Side-chain substitutions in a minibinder directed at a Terrabacter DUF306 protein

The target was a DUF306 domain-containing protein from Terrabacter, possibly a single domain of it: MVDEVLAGTTWVVEQVGGVVTTDPRPQLSFDAEGRVTGSTGVNRVMGRYEAADGMLAVLDAATTRMAGPPEAMEQEQRLLAVLSEPQPLVVDGDHLRLGDAETVALLARPAGT

The starting design was a 63-residue minibinder: SRSWRRPRYRVLIYVYDLDEGKYVVFEVKIADLEDLEDTIEMLEENGFEILYYEIFPLPRRRR

In silico complex, binder last:
């Protein structure tokens, strides 16, 4: 049920690790075969995901190792830290949220909005 | 339930991007080395030719 809510969706990350993102913003796309792909804003990301029981787990995400400006590298680090562990997941029609109820680890909006 | 496990290895995977015609390095953190084959297959399916890889153990956790 929950994993179907992400299938075929693409998200622009607006906040990660408590910090509002800046361009180039990270993006994440989820397909129906359990793949997640995207960008940290600097590097490409490819991996597998499982979404169930109100949790998102990104498994074995591979990232490229390009260097960028310090601010973009800090933004990348925050994103990868969030994705490195299973996260509580809430999806509504307008937002993707990761993290527990007290601390939101990531907020994203649908791409093209 | 879920098979997520805490990573124990950092792997650098050196590839050739067949679509863009350039060399690229991917980094992945995995719990078991047997999982590396799944990552390699994913990269091959996405247009990367695997050249070689380097495996680094992640630091042990302190208590």
């Amino acid at each position: 049920m929950v994993d179907e809510v992400l299938a075929g969706t693409t998200w622009v990350v607006e906040q990660v690790g408590g910090v509002v993102t800046t361009d180039p913003r990270p993006q994440l796309s989820f397909d129906a075969e359990g793949r997640v792909t995207g960008s940290t804003g600097v590097n490409r990301v490819m991996g597998r995901y499982e979404a169930a029981d109100g949790m998102l787990a990104v498994l074995d995400a591979a990232t490229t190792r390009m260097a960028g400006p310090p601010e973009a590298m800090e933004q990348e680090q925050r994103l990868l830290a969030v994705l490195s562990e299973p996260q509580p997941l809430v999806v509504d029609g307008d937002h993707l949220r990761l993290g527990d109820a007290e601390t939101v680890a990531l907020l994203a909006r649908p791409a093209g909005t | 339930s879920r098979s997520w496990r805490r990573p124990r290895y950092r792997v650098l995977i050196y590839v050739y991007d067949l679509d863009e015609g350039k060399y690229v390095v991917f980094e992945v953190k995995i719990a078991d080395l047997e999982d590396l084959e799944d990552t390699i297959e994913m990269l091959e399916e996405n247009g990367f030719e695997i050249l070689y890889y380097e495996i680094f153990p992640l630091p042990r956790r302190r208590r």

All structures and effects on binding described here were computed predictions, not experimental measurements.

The first variant combined Asp17→Glu/Phe26→Leu on the binder's first and second strands. Asp17 had formed a salt bridge with target Arg44, and Phe26 had rested against target Met46, Ala62, Thr63 and Thr64. The variant ranked lower than the starting design. Glu17 preserved the bridge, but Leu26 reached only the threonines, and the backbone hydrogen bond from binder Val25 to target Arg65 disappeared. Looser packing along the second strand may have been responsible.

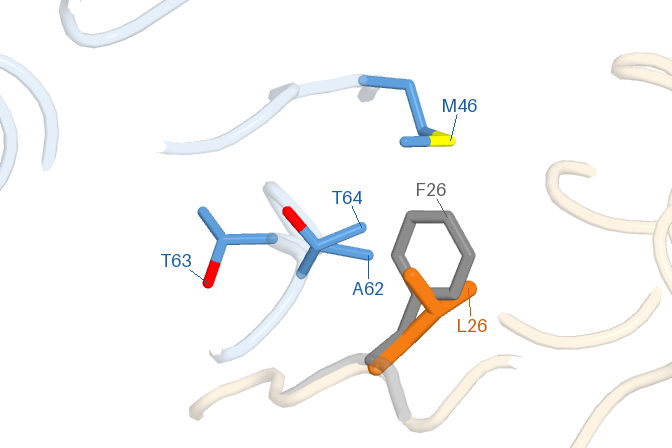
Phe26→Leu beside target Met46, Ala62, Thr63 and Thr64, with the old side chain in gray, the new one in orange and target residues in blue. Dashes in these pictures mark polar contacts in a single prediction; the description keeps to bonds found in a majority of the models.

Phe26→Leu/Leu43→Phe paired the same strand substitution with one in the binder's helix, where Leu43 had only grazed target Met46. This design ranked far lower. Phe43 met target Met46 and Ala62, but Leu26 retained only Thr64, and binder Asn46 came away from the methionine. A ring supplied from the helix apparently could not replace the strand's own packing.

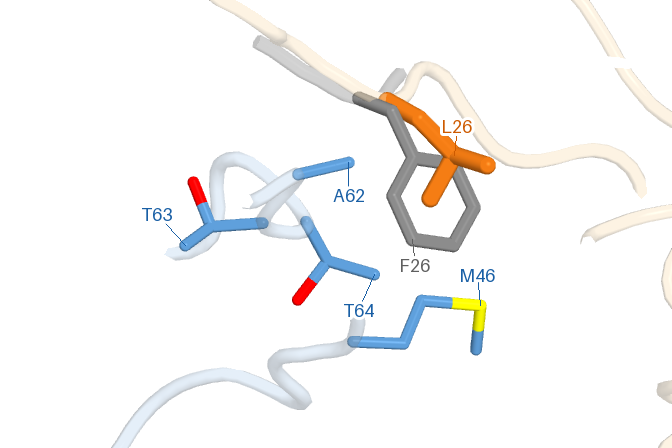
Phe26→Leu with target Met46, Ala62, Thr63 and Thr64.

In Lys22→Arg/Met42→Ile, the original lysine on the second strand had no stable partner, while Met42 in the helix had lain against target Met46 and Gly47. The pair ranked higher and became the working design. Arg22 also stayed clear of the target. Ile42 added contact with target Arg35, and binder Asp38 formed a salt bridge with target Arg48, although binder Trp4 lost its packing. The compact, branched isoleucine plausibly seated the helix better on the target's sheet, but its effect was not isolated.

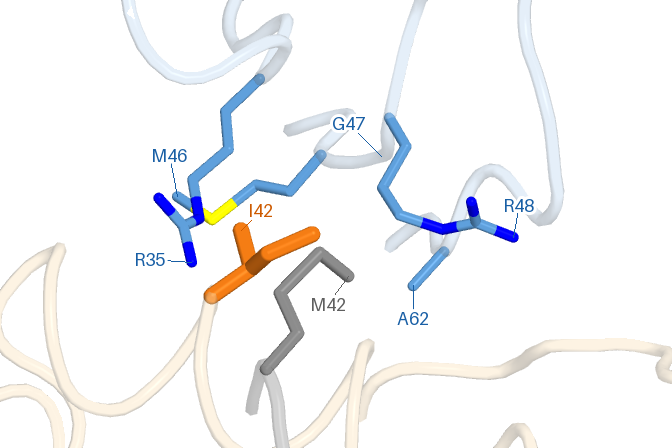
Met42→Ile among target Arg35, Met46, Gly47, Arg48 and Ala62.

Ser3→Gly/Val25→Glu altered a serine in the N-terminal loop that made no lasting contact and a strand valine that brushed target Thr63, Thr64 and Arg65. It ranked above the working design and replaced it. Glu25 lay along target Arg65, with a backbone hydrogen bond and a salt bridge. Gly3 only skimmed the target, but binder Trp4 regained target Leu59, Glu85 and Pro86. The restored strand pairing or the reseated tryptophan could have explained the gain.

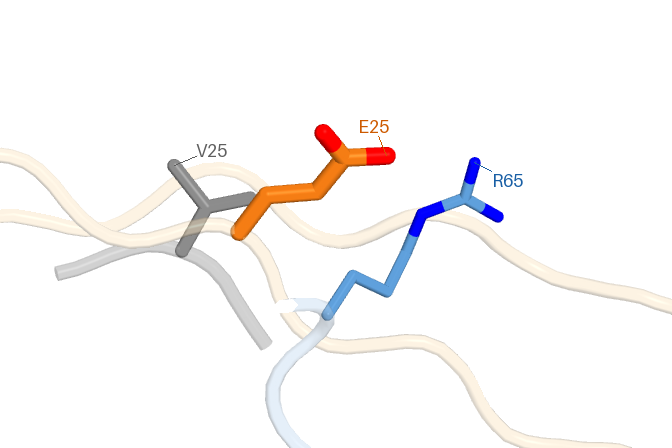
Val25→Glu next to target Arg65.

Gly3→His/Phe26→Tyr replaced that glycine, which lightly touched target Glu50 and Leu59, and the phenylalanine spanning target Met46 and Ala62 to Thr64. The ranking fell sharply. His3 remained as peripheral as glycine, while Tyr26 kept the alanine and threonines but lost Met46. A hydroxyl is costly to bury without a partner, and may have suited this largely nonpolar site poorly.

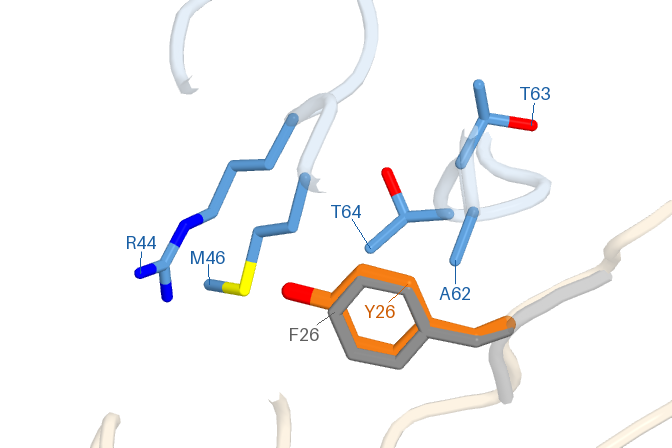
Phe26→Tyr with target Arg44, Met46, Ala62, Thr63 and Thr64.

Arg2→Lys/Tyr16→Trp involved a loop arginine that by then scarcely met target Glu50 and a first-strand tyrosine with no consistent contact. The ranking was essentially unchanged, and neither substitution was kept. Lys2 likewise grazed Glu50 and Trp16 found no partner, suggesting that both lay outside the interface's core.

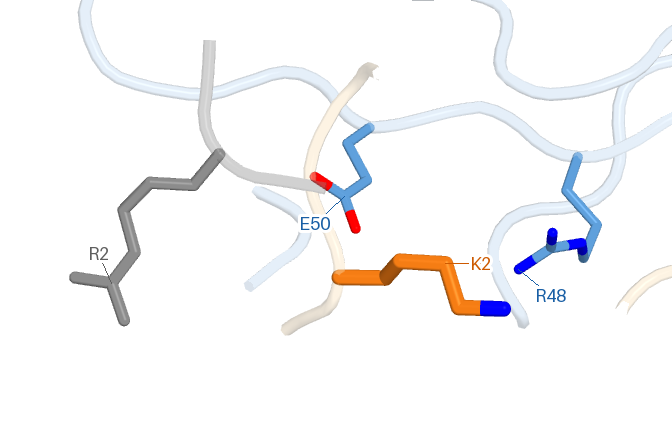
Arg2→Lys near target Arg48 and Glu50, with the old binder laid onto the new pose.

Glu27→Arg/Glu45→Thr exchanged two acidic residues. Glu27, on the second strand, had a backbone hydrogen bond to target Thr63 and a salt bridge with Arg65; Glu45, in the helix, had paired with target Arg35. This variant ranked lower. Arg27 kept the backbone bond but put a positive charge beside target Arg65, which also lost contact with binder Leu12, and Thr45 hardly reached target Arg35. Poorer charge complementarity at either site was a likely cause.

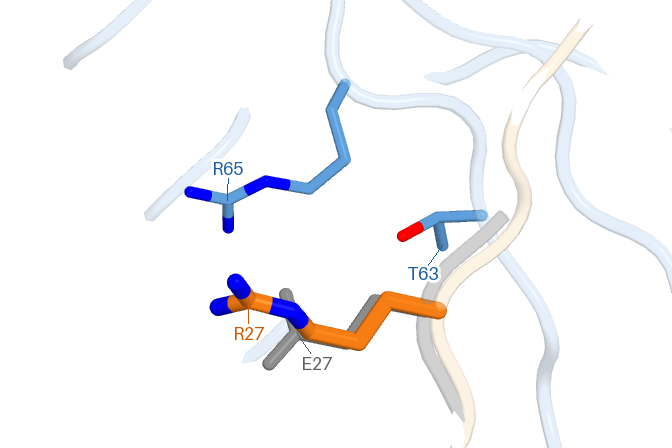
Glu27→Arg beside target Thr63 and Arg65.

Both residues changed in Leu12→Val/Glu25→Gln had leaned on target Arg65, Leu12 from the first strand and Glu25 with its backbone bond and salt bridge. The result ranked about level with the working design, which was retained. Val12 nearly lost contact, whereas Gln25 kept the backbone bond and replaced the bridge with a hydrogen bond. A negative charge at position 25 therefore seemed dispensable.

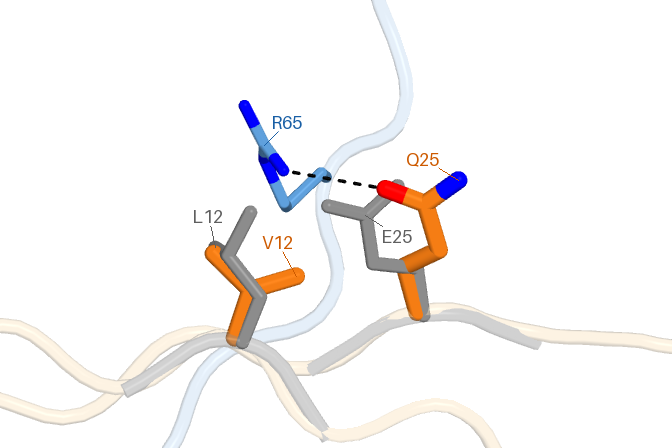
Leu12→Val/Glu25→Gln around target Arg65.

Phe26→Tyr/Glu45→Trp changed the phenylalanine lying on target Met46 and Ala62 to Thr64, together with the glutamate bridged to target Arg35. It ranked much lower. Tyr26 again missed Met46, and Trp45 lay against Arg35 without a compensating charge. Binder Val24 and Phe48 lost packing, and binder Glu27 lost its bridge. Another large drop with tyrosine strengthened the suspicion against it, although it was never tested alone.

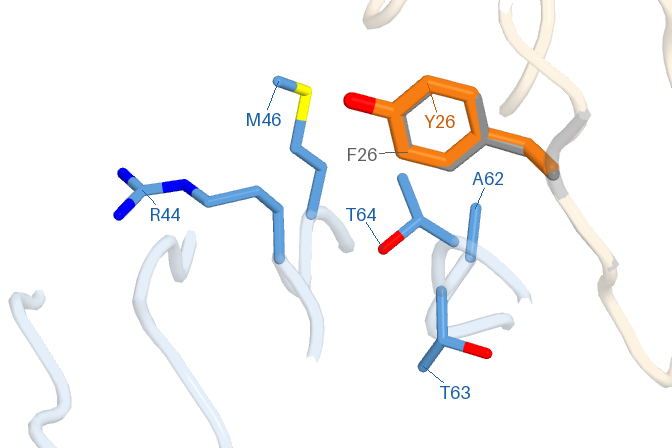
Phe26→Tyr among target Arg44, Met46, Ala62, Thr63 and Thr64.

Ile30→Arg/Ile42→Thr made two nonpolar positions polar. Ile30, on the second strand, had touched target Asp60, and Ile42 had covered target Arg35, Met46, Gly47 and Arg48. The design fell far down the ranking. Arg30 gained a salt bridge with Asp60 and Thr42 a hydrogen bond to Arg35, but the threonine packed only against Met46, and binder Asp38 parted from target Arg48. The new polar pairs probably could not repay the loss of close helix packing.

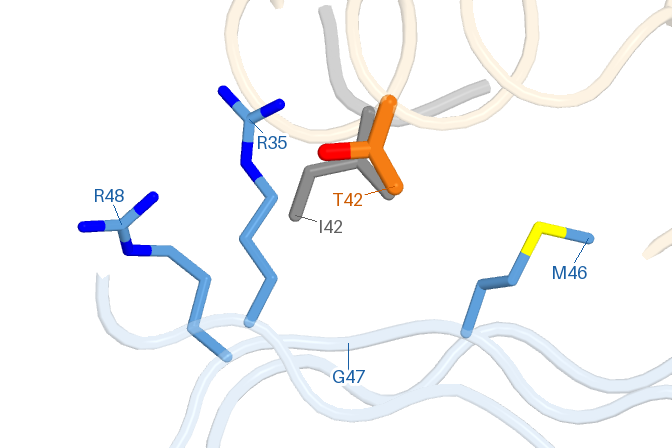
Ile42→Thr with target Arg35, Met46, Gly47 and Arg48.

Arg2→Gln/Asp38→Asn neutralized the arginine grazing target Glu50 and the helix aspartate bridged to target Arg48. Its rank hardly moved, so the working design stood. Gln2 stayed marginal, and Asn38 still rested on Arg48, implying that this salt bridge contributed little.

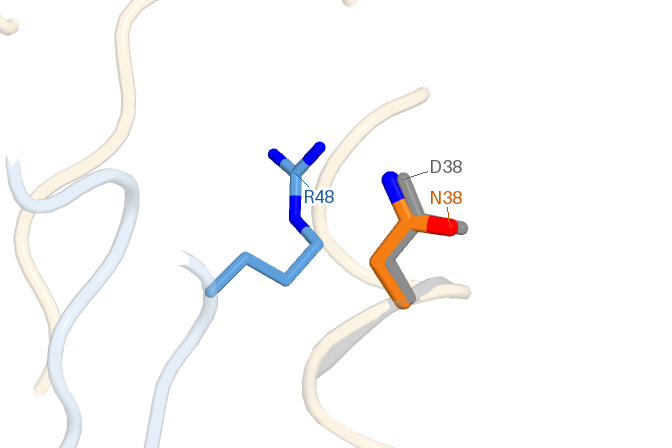
Asp38→Asn next to target Arg48.

Gly3→Ser/Phe26→Leu restored the original serine in place of the glycine near target Glu50 and Leu59, and again removed the ring from target Met46 and Ala62 to Thr64. The variant ranked about the same and was not adopted. Ser3 only brushed Glu50. Leu26 lacked Met46 but, unlike in the earlier leucine variants, held Ala62 along with both threonines. An aromatic ring thus appeared unnecessary in this background, perhaps because Ile42 supported the neighboring helix.

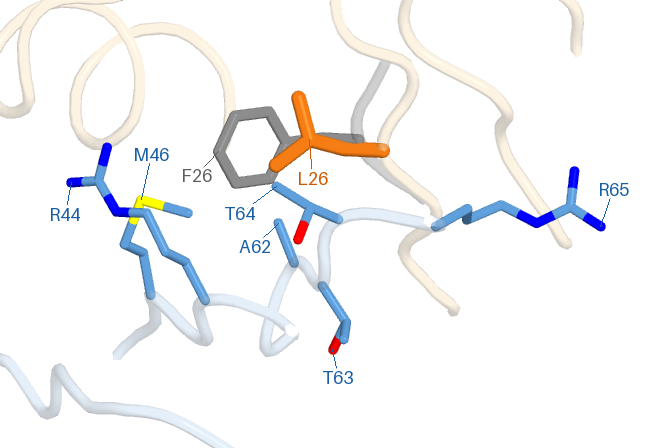
Phe26→Leu with target Arg44, Met46 and Ala62 to Arg65.

Trp4→His/Ile42→Met replaced the loop tryptophan lying on target Leu59, Glu85 and Pro86 and the isoleucine spanning target Arg35 and Met46 to Arg48. It ranked far below the working design. His4 touched Ala57, Leu59 and Pro86, Met42 fell short of Arg48, and binder Val24 and Val28 each lost packing. The smaller, more polar ring may have covered its patch poorly, but the return to methionine could equally have contributed.

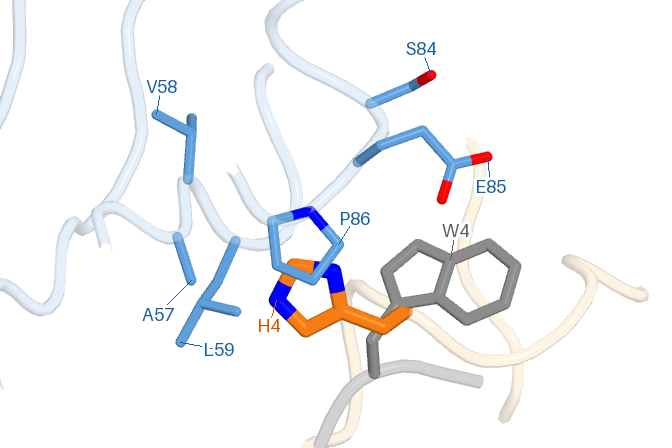
Trp4→His near target Ala57 to Leu59 and Ser84 to Pro86, with the old binder laid onto the new pose.

In Gly3→Ser/Glu49→Ile, the glycine had skimmed target Glu50 and Leu59, and the third-strand glutamate had no steady partner. A lower ranking followed. Neither new residue engaged the target, although binder Phe26 slipped off target Met46. The contacts offered no clear explanation.

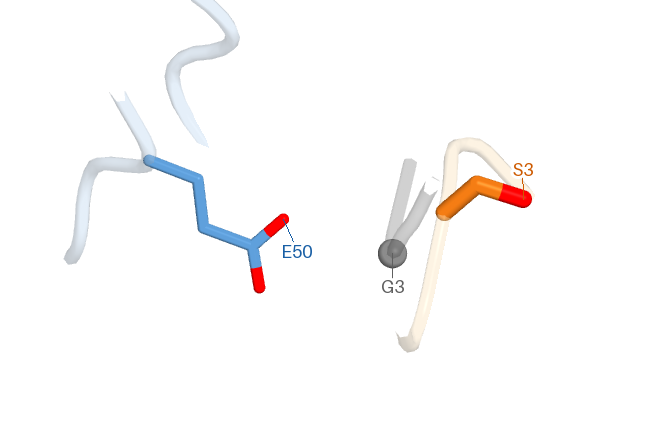
Gly3→Ser near target Glu50.

Phe26→Ile/Leu43→Ile substituted the ring on target Met46 and Ala62 to Thr64, and the helix leucine that barely reached Met46. This variant ranked higher and was carried forward. Ile26 held Ala62 and both threonines, while Ile43 packed against Met46 and Ala62. Binder Asn46 gained a hydrogen bond to target Arg44 involving the backbone, and binder Phe48 reached target Thr64, though binder Glu27 lost its salt bridge. The isoleucines seemed to share the surface that the ring had covered, with β-branching also suiting the strand; neither could be credited alone.

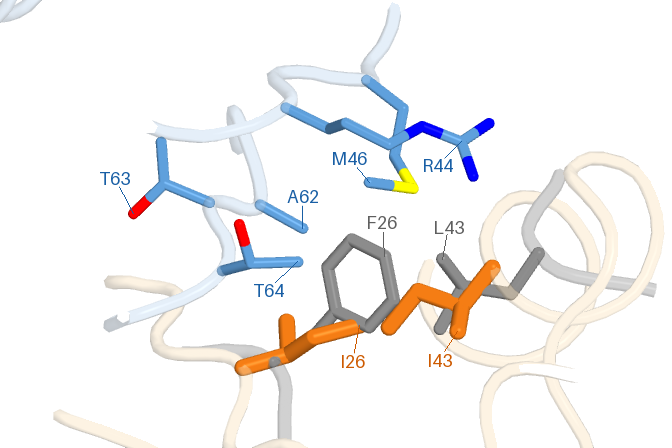
Phe26→Ile/Leu43→Ile against target Arg44, Met46, Ala62, Thr63 and Thr64.

Arg2→Asn/Glu25→Tyr changed an arginine now near the like charge of target Arg48 and a glutamate now held to target Arg65 only through its backbone. The ranking stayed much as it was, and the pair was set aside. Asn2 grazed target Glu50, and Tyr25 preserved the backbone bond, consistent with the main chain mattering most at position 25.

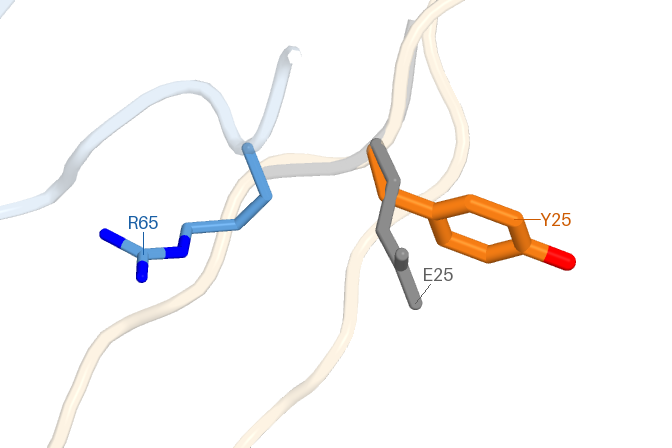
Glu25→Tyr beside target Arg65.

Arg2→Ala/Ile26→Val shortened the arginine near target Arg48 and the isoleucine on target Ala62, Thr63 and Thr64. The two designs ranked similarly, and the working design remained. Ala2 barely met target Glu50, while Val26 gave up Thr63 but kept Ala62 and Thr64. A smaller branched residue apparently sufficed alongside binder Ile43.

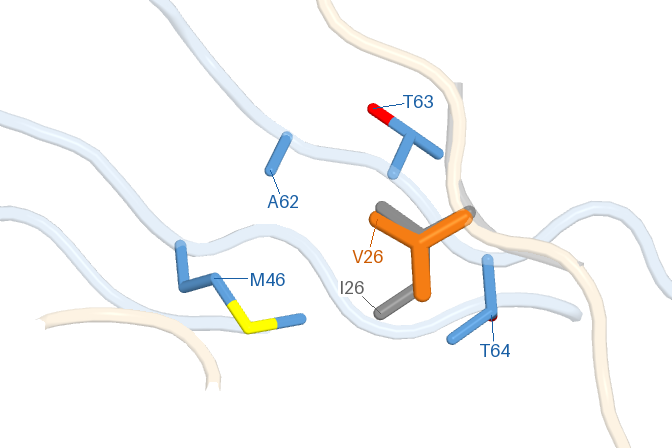
Ile26→Val with target Met46, Ala62, Thr63 and Thr64.

Arg2→Lys/Glu37→Tyr replaced the same arginine beside target Arg48 and a helix glutamate without a regular contact. No appreciable change in rank resulted, and neither was retained. Both new side chains stayed off the target, which probably explained their lack of effect.

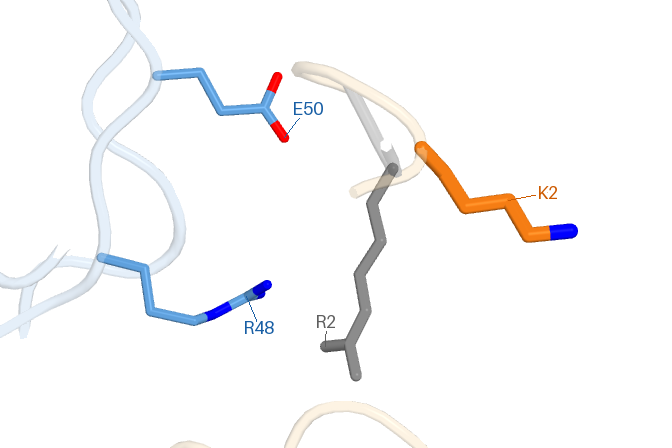
Arg2→Lys near target Arg48 and Glu50.

The best design overall carried Ser3→Gly/Lys22→Arg/Val25→Glu/Phe26→Ile/Met42→Ile/Leu43→Ile. It ranked far higher than the starting design, with a confidently predicted interface, and had this sequence: SRGWRRPRYRVLIYVYDLDEGRYVEIEVKIADLEDLEDTIEIIEENGFEILYYEIFPLPRRRR

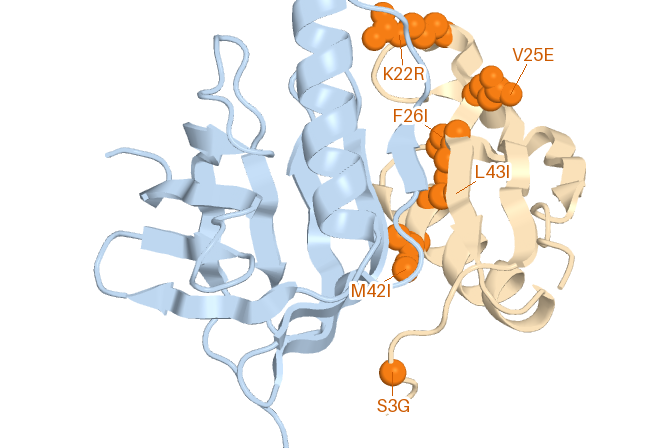
The final complex, with the target in pale blue, the binder in pale orange and side chains that differ from the start as orange spheres.

Taken together, the predictions favored a binder strand running alongside target Asp60 to Arg65, with backbone hydrogen bonds from positions 25 and 27 and nonpolar residues at 24, 26, 28 and 30. Position 26 did best as isoleucine or valine, accompanied by Ile43 over target Met46 and Ala62. Ile42 was preferred on the target's sheet, Phe48 completed the packing around target Met46, and Trp4 covered target Leu59 and Pro86. Glutamates at 27 and 45, facing target Arg65 and Arg35, appeared worth keeping, whereas the side chains at 2, 25 and 38 tolerated change.

Because substitutions came in pairs, the cautions remained inferences. The predictions disfavored tyrosine at 26, leucine there when it lost target Ala62, phenylalanine at 43 alongside that leucine, histidine at 4, a positive charge at 27 and a polar residue at 42. Above all, they favored preserving close nonpolar packing around target Met46 and Ala62 over trading it for additional salt bridges.